User: The target is a transglycosylase SLT domain-containing protein from Mycobacteriaceae, possibly just one domain of it.

Target sequence: MGSEDVRFDKVGMPGGRDAYSRYISRALDVMGITDPQARANWTRGLETAVGRESGFNPMAVNKWDSNAHGARMVDGAPLHASRGGLQTIPSTFAAHHQPGTSTNIYDPVANTCAAMNYLMHRYHVLRDGSNLSSVHQFNPHHAPQGY

Starting minibinder sequence: MSESDEEDARELEADMRRFGWGRWKRDEGPAAREARERAERFASSPVVLRDPEILRDYREFVAAAGGDPAARSRLRFELFDKAYALHEEDERRQ

Backbone model:
């Protein structure tokens, strides 16, 4: 999708670990990840990273770091600010958007799927998630590190 | 401002720098450079770092979050949103 198709209106989706566990499970369904070990690999890494990035808040937006530039959008934040549970920037969300998911960057399923596609493309994470812990933000045994 | 307030202000500034830098993002154009400069001004904002209410909230945030990464992230967003609003208002007055 094009960057101009990204929507920024906040949605009324609950946060927290339990809610995010369900969003992650739905994202894995959308991505066609059915093997139990692959689902475990992705779930472990994604839960780790969502906690670190947003505290399990699908409405999180970072207005104060170096990404926070550009025109002010309907959510009150600069165009390029990172958003959502996995803190994607809009250009990354658009480039890696999963067809069949919402075009709203705050939608937790869409945000998660886009992050998964980005990890597979940029960091060569395998579809079964077996090397996901090589990305330190997704490794519970490594200090947080932005991705 | 007391010596313990000065120490808490230094710790708050360090946290703002650690989480206000987009060092794990790869955008380096002129707009990103300007945003880094704004983030630097925010992290060192005297109106934020000397505000007794912000410092009290910071002490409470640190105590409440403990070592839980998710709790620290949630409370950091809440505190930094409040601090950033104060900083933006101060910059408008200048």
């Amino acid at each position: 999708m094009g960057s101009e198709d990204v929507r920024f209106d906040k949605v009324g989706m609950p946060g927290g670990r339990d809610a995010y566990s369900r969003y992650i499970s739905r994202a894995l369904d959308v991505m066609g990840i059915t093997d139990p070990q692959a689902r475990a690999n992705w779930t472990r890494g994604l839960e780790t990273a969502v906690g670190r990035e947003s505290g399990f808040n699908p409405m999180a937006v970072n207005k104060w770091d170096s990404n926070a530039h550009g025109a002010r959008m309907v959510d009150g934040a600069p165009l390029h600010a990172s958003r959502g549970g996995l803190q994607t920037i809009p250009s990354t969300f658009a480039a890696h958007h999963q067809p069949g998911t919402s075009t709203n960057i705050y939608d937790p399923v869409a945000n998660t799927c886009a992050a998964m596609n980005y990890l597979m493309h940029r960091y060569h994470v395998l579809r079964d998630g077996s090397n996901l812990s090589s990305v330190h933000q997704f490794n519970p045994h490594h200090a947080p590190q932005g991705y | 401002m007391s010596e313990s307030d000065e120490e808490d202000a230094r710790e708050l500034e360090a946290d703002m720098r650690r989480f206000g830098w987009g060092r794990w993002k790869r955008d380096e154009g002129p707009a990103a450079r300007e945003a880094r400069e704004r983030a630097e001004r925010f992290a060192s904002s005297p109106v934020v770092l000397r505000d007794p209410e912000i410092l009290r909230d910071y002490r409470e945030f640190v105590a409440a979050a403990g070592g839980d990464p998710a709790a620290r992230s949630r409370l950091r967003f809440e505190l930094f949103d409040k601090a950033y609003a104060l900083h933006e208002e101060d910059e408008r007055r200048q």

Where does the binder sit?

Expert: Mainly along a target loop running from G55 to H69. Binder F42, F77, F80 and Y84 gather around target W64, while the binder's helix 2 and the loop before it meet target S66 and H69. All structures and binding outcomes here are computed predictions, not measurements.

User: Do A32R and A70V together improve or spoil binding?

Expert: They are predicted to spoil it. Binder A32 in helix 2 grazes target H69, and A70 in helix 5 rests against target G51 and F56. The variant cannot be placed reliably. Larger side chains may crowd these spots, but neither mutation can be singled out.

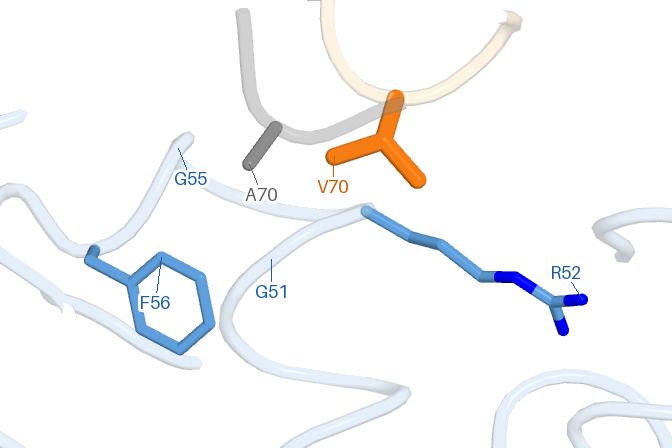
A70V is shown on the earlier pose near target G51, G55 and F56, with the old side chain gray, the new one orange and target residues blue. Here and below, any dashes link polar atoms that lie close in one sampled model; only those that persist from model to model count as bonds in the text.

User: How does F19V with D81I fare?

Expert: Far worse, by prediction. Binder F19 in helix 1 and D81 in helix 5 both lightly touch target W64, with F19 also brushing target N62 and D65. Such faint contacts do not explain why the variant has no dependable pose.

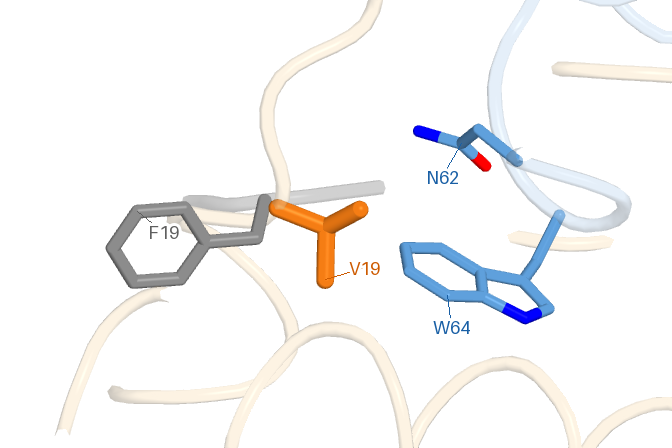
F19V is shown on the earlier pose beside target N62 and W64.

User: Does K25Q reduce binding?

Expert: No, predicted binding increases. The lysine, in a binder loop, has no steady target contact, whereas glutamine just reaches target S66. A neutral amide may suit that polar spot better. This variant becomes the working design.

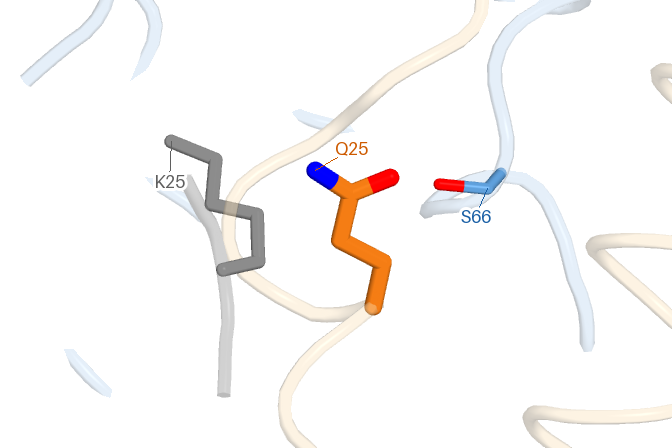
K25Q is shown beside target S66.

User: Does A64R improve or spoil binding?

Expert: It is predicted to spoil it badly. Binder A64 in helix 4 has no steady target contact, yet the variant has no convincing placement. Arginine might disturb the binder's own packing, but the contacts offer no explanation.

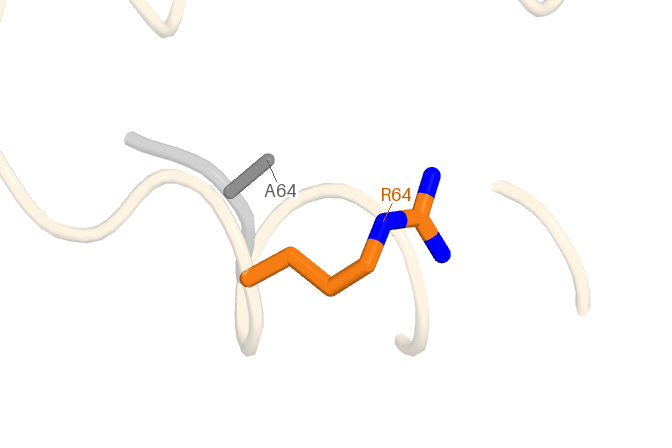
A64R is shown with no target residue close enough to draw.

User: How does W21F fare against the working design?

Expert: It fares worse in the prediction. Binder loop residue W21 brushes target D65 and S66, while phenylalanine reaches only S66. Binder R23 also comes off target Y147, suggesting that the loop shifts.

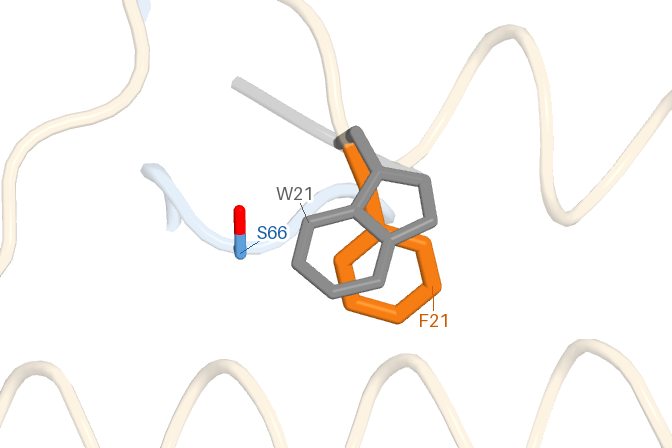
W21F is shown next to target S66.

User: Do G20R, R23H and A32V together reduce binding?

Expert: No, they raise predicted binding, and all three join the working design. In the binder loop, position 20 trades backbone hydrogen bonds with target S66 for light contact with D65 and S66. Position 23 gives up target Y147 and a hydrogen bond to the Q87 backbone, merely grazing N67.

Meanwhile, binder V32 and A31 settle against target H69, and binder D81 against target W64. This packing may outweigh the losses, which include binder E88's salt bridge to target R72, but no single mutation earns the credit.

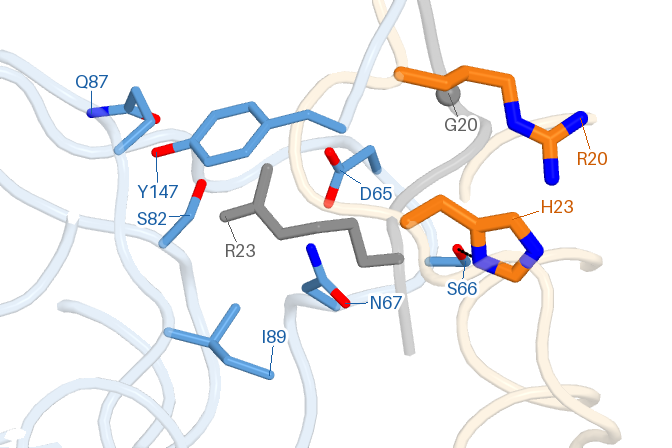
R23H and G20R are shown among target D65, S66, N67, Q87 and Y147.

User: Does F77I improve or spoil binding?

Expert: It is expected to spoil it severely. Binder F77 in helix 5 lies against target A60, V61, N62 and W64, whereas isoleucine meets only S54. The shorter, branched side chain probably cannot cover the surface that the ring does, and contacts gained elsewhere do not compensate.

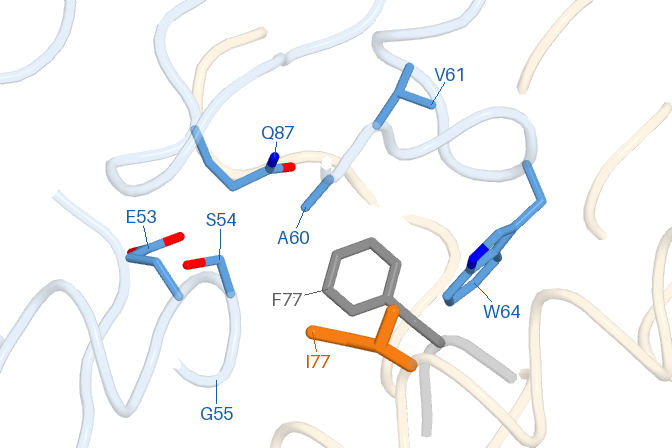
F77I is shown with target S54, A60, V61 and W64.

User: How does W21A with F77R fare?

Expert: Far worse in the model, with no reliable pose. The binder loses both W21, which skims target N62 and D65, and the F77 ring. A flexible, charged arginine seems a poor substitute for that ring, consistent with F77I, though W21A may contribute.

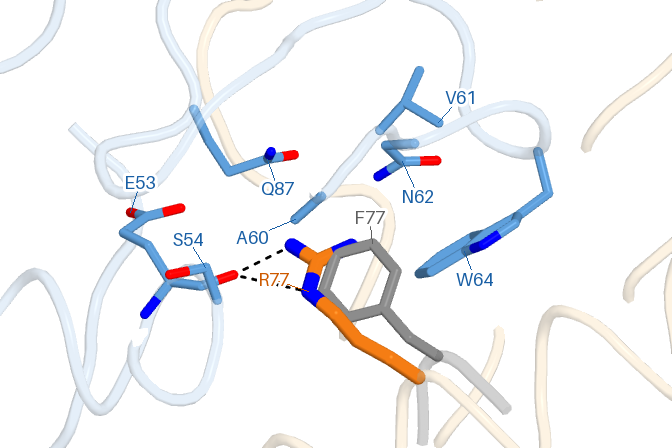
F77R is shown with target A60, V61, N62 and W64.

User: Do F42S and A70L reduce binding?

Expert: Yes, predicted binding drops sharply. Binder F42 in helix 2 leans on target W64, and binder A70 fits against target G51, G55 and F56. The variant's placement is uncertain, so lost aromatic packing and crowding by leucine are only possible causes.

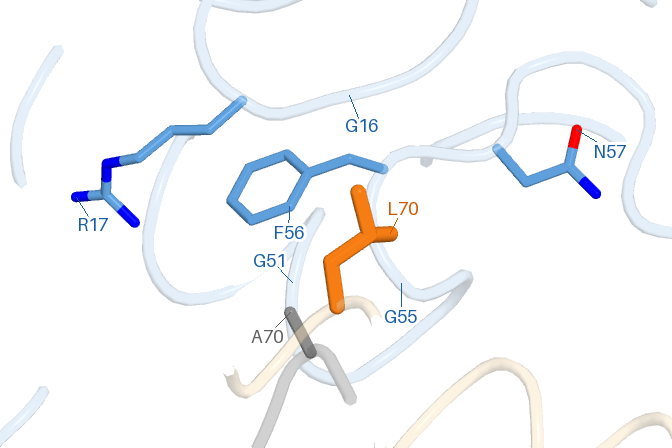
A70L is shown on the earlier pose near target G51, G55 and F56.

User: Do W21A, W24R and A70E improve or spoil binding?

Expert: They are predicted to spoil it. Binder loop positions 21 and 24 both lose steady contact, including W24's packing against target I89. Binder E70 keeps target F56 and forms a salt bridge with target R17, but that apparently cannot offset the lost packing.

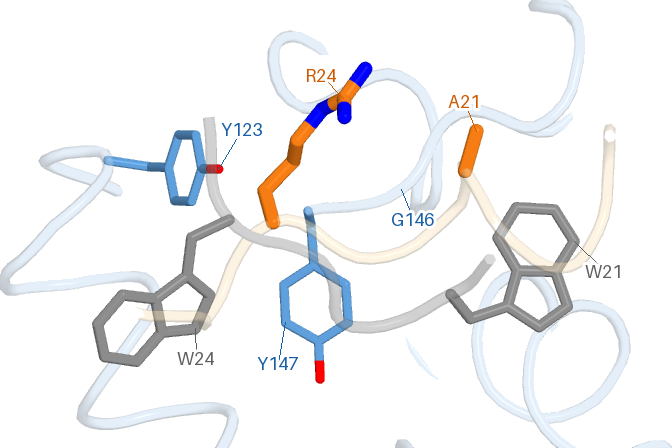
W21A and W24R are shown with target Y123, G146 and Y147.

User: How does R38V with F42Y fare?

Expert: It is predicted to fare worse. In binder helix 2, R38 donates a hydrogen bond to the backbone of target A68, which valine's side chain cannot do. Binder Y42, though still aromatic, loses target W64. Binder W24 and A39 also come off target I89 and D65, respectively.

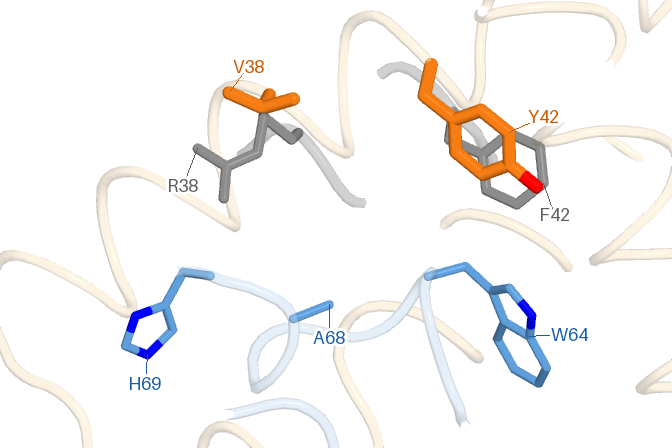
R38V and F42Y are shown with target W64, A68 and H69.

User: Does R38Y reduce binding?

Expert: Yes, modelled binding falls. The bond to target A68 disappears again, tyrosine finds no steady partner, and binder A31, A39 and D81 lose their packing against the target. Arginine's long reach and hydrogen-bonding tip probably both matter here.

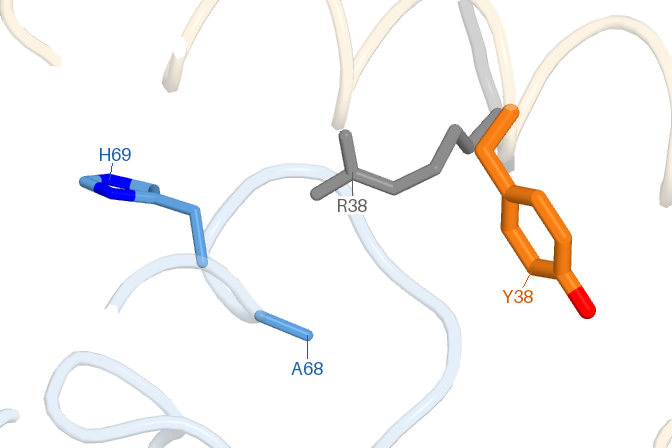
R38Y is shown beside target A68 and H69.

User: Does Y84E improve or spoil binding?

Expert: It seems to do neither in the prediction. Glutamate in binder helix 5 keeps tyrosine's contact with target W64 and adds a salt bridge to target K63. Among other shifts, binder F77 loses W64 and binder W24 loses target I89, so gains and losses may cancel. The working design keeps Y84.

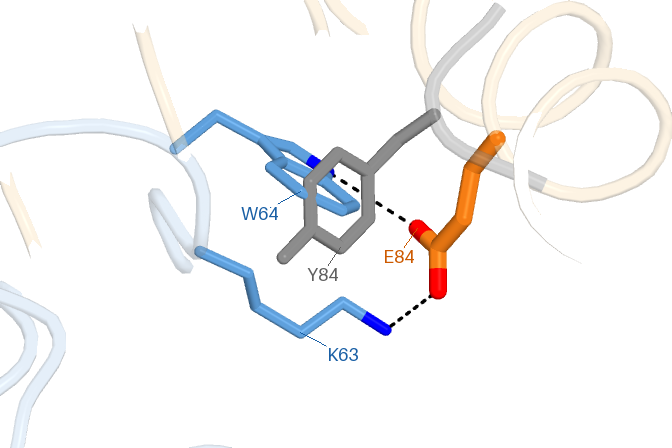
Y84E is shown beside target K63 and W64.

User: How does F19H with W21F fare?

Expert: It is predicted to fare better, and both mutations enter the working design. Binder H19 adds a light touch on target W64 to the one on D65, while position 21 now brushes target S66 instead of N62, still grazing D65. Binder A39 gains S66, but A31, V32 and D81 lose their target packing, so the contacts do not clearly explain the gain. Since W21F alone was unfavorable, its effect may depend on H19 or the intervening mutations.

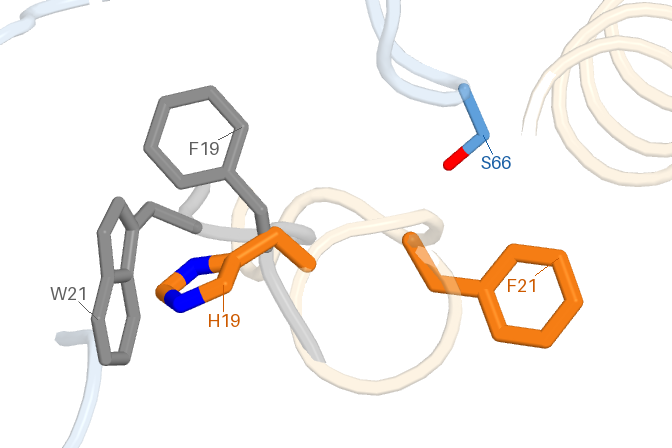
W21F and F19H are shown with target S66.

User: Do Q25L, A35V and D81H reduce binding?

Expert: Yes, computed binding falls steeply, and no trustworthy pose emerges. In the working design, binder Q25 hydrogen-bonds to target S66, which leucine's side chain cannot do. Binder A35 in helix 2 nestles against target S66 and H69, where valine may be too bulky, while binder D81 only skims target W64. Their effects cannot be separated.

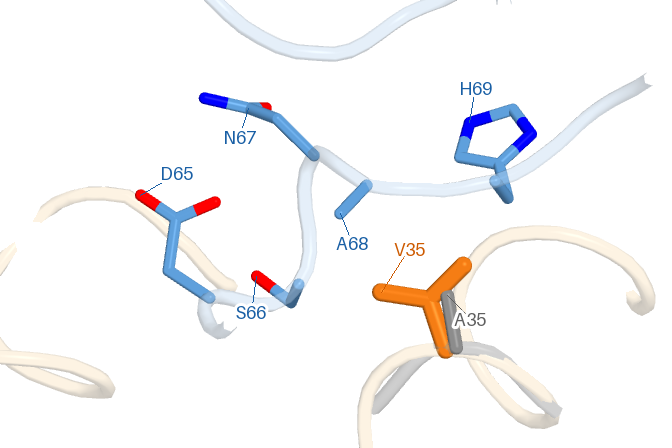
A35V is shown on the earlier pose near target S66, A68 and H69.

User: Which design is best overall?

Expert: The one carrying F19H, G20R, W21F, R23H, K25Q and A32V, which is predicted to bind far better than the start, with a confidently modelled interface.

Final sequence: MSESDEEDARELEADMRRHRFGHWQRDEGPAVREARERAERFASSPVVLRDPEILRDYREFVAAAGGDPAARSRLRFELFDKAYALHEEDERRQ

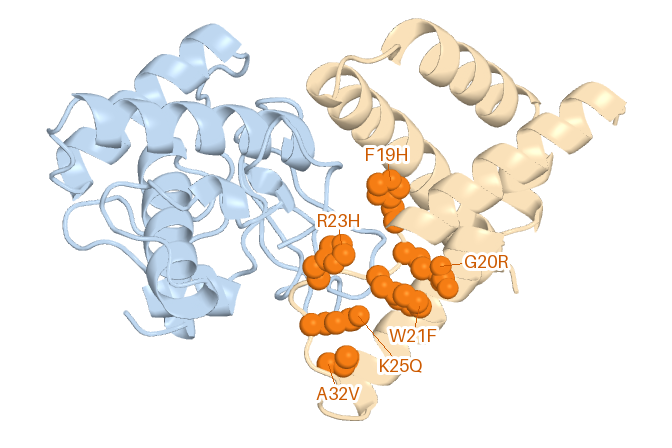
The whole final complex is shown with the target pale blue, the binder pale orange and side chains that differ from the start as orange spheres.

User: What does this target want from a binder?

Expert: The predictions favor aromatic packing around target W64, supplied by binder F42, F77, F80 and Y84. The evidence is clearest for F77, which also covers target A60, V61 and N62. Position 84 tolerates glutamate, and F80 is untested.

They also favor hydrogen bonds: binder Q25 and the backbones of R20 and G22 engage target S66, while binder R38 and S73 reach the backbones of target A68 and R52, respectively. Binder W24 adds a broad ring against a target patch including I89, Y118 and Y147.

Small side chains appear preferable at binder positions 35 and 70, though larger ones appear only alongside other mutations. The predictions argue against replacing binder F77 or R38, placing arginine at binder position 64, or counting on a new salt bridge to repay lost packing.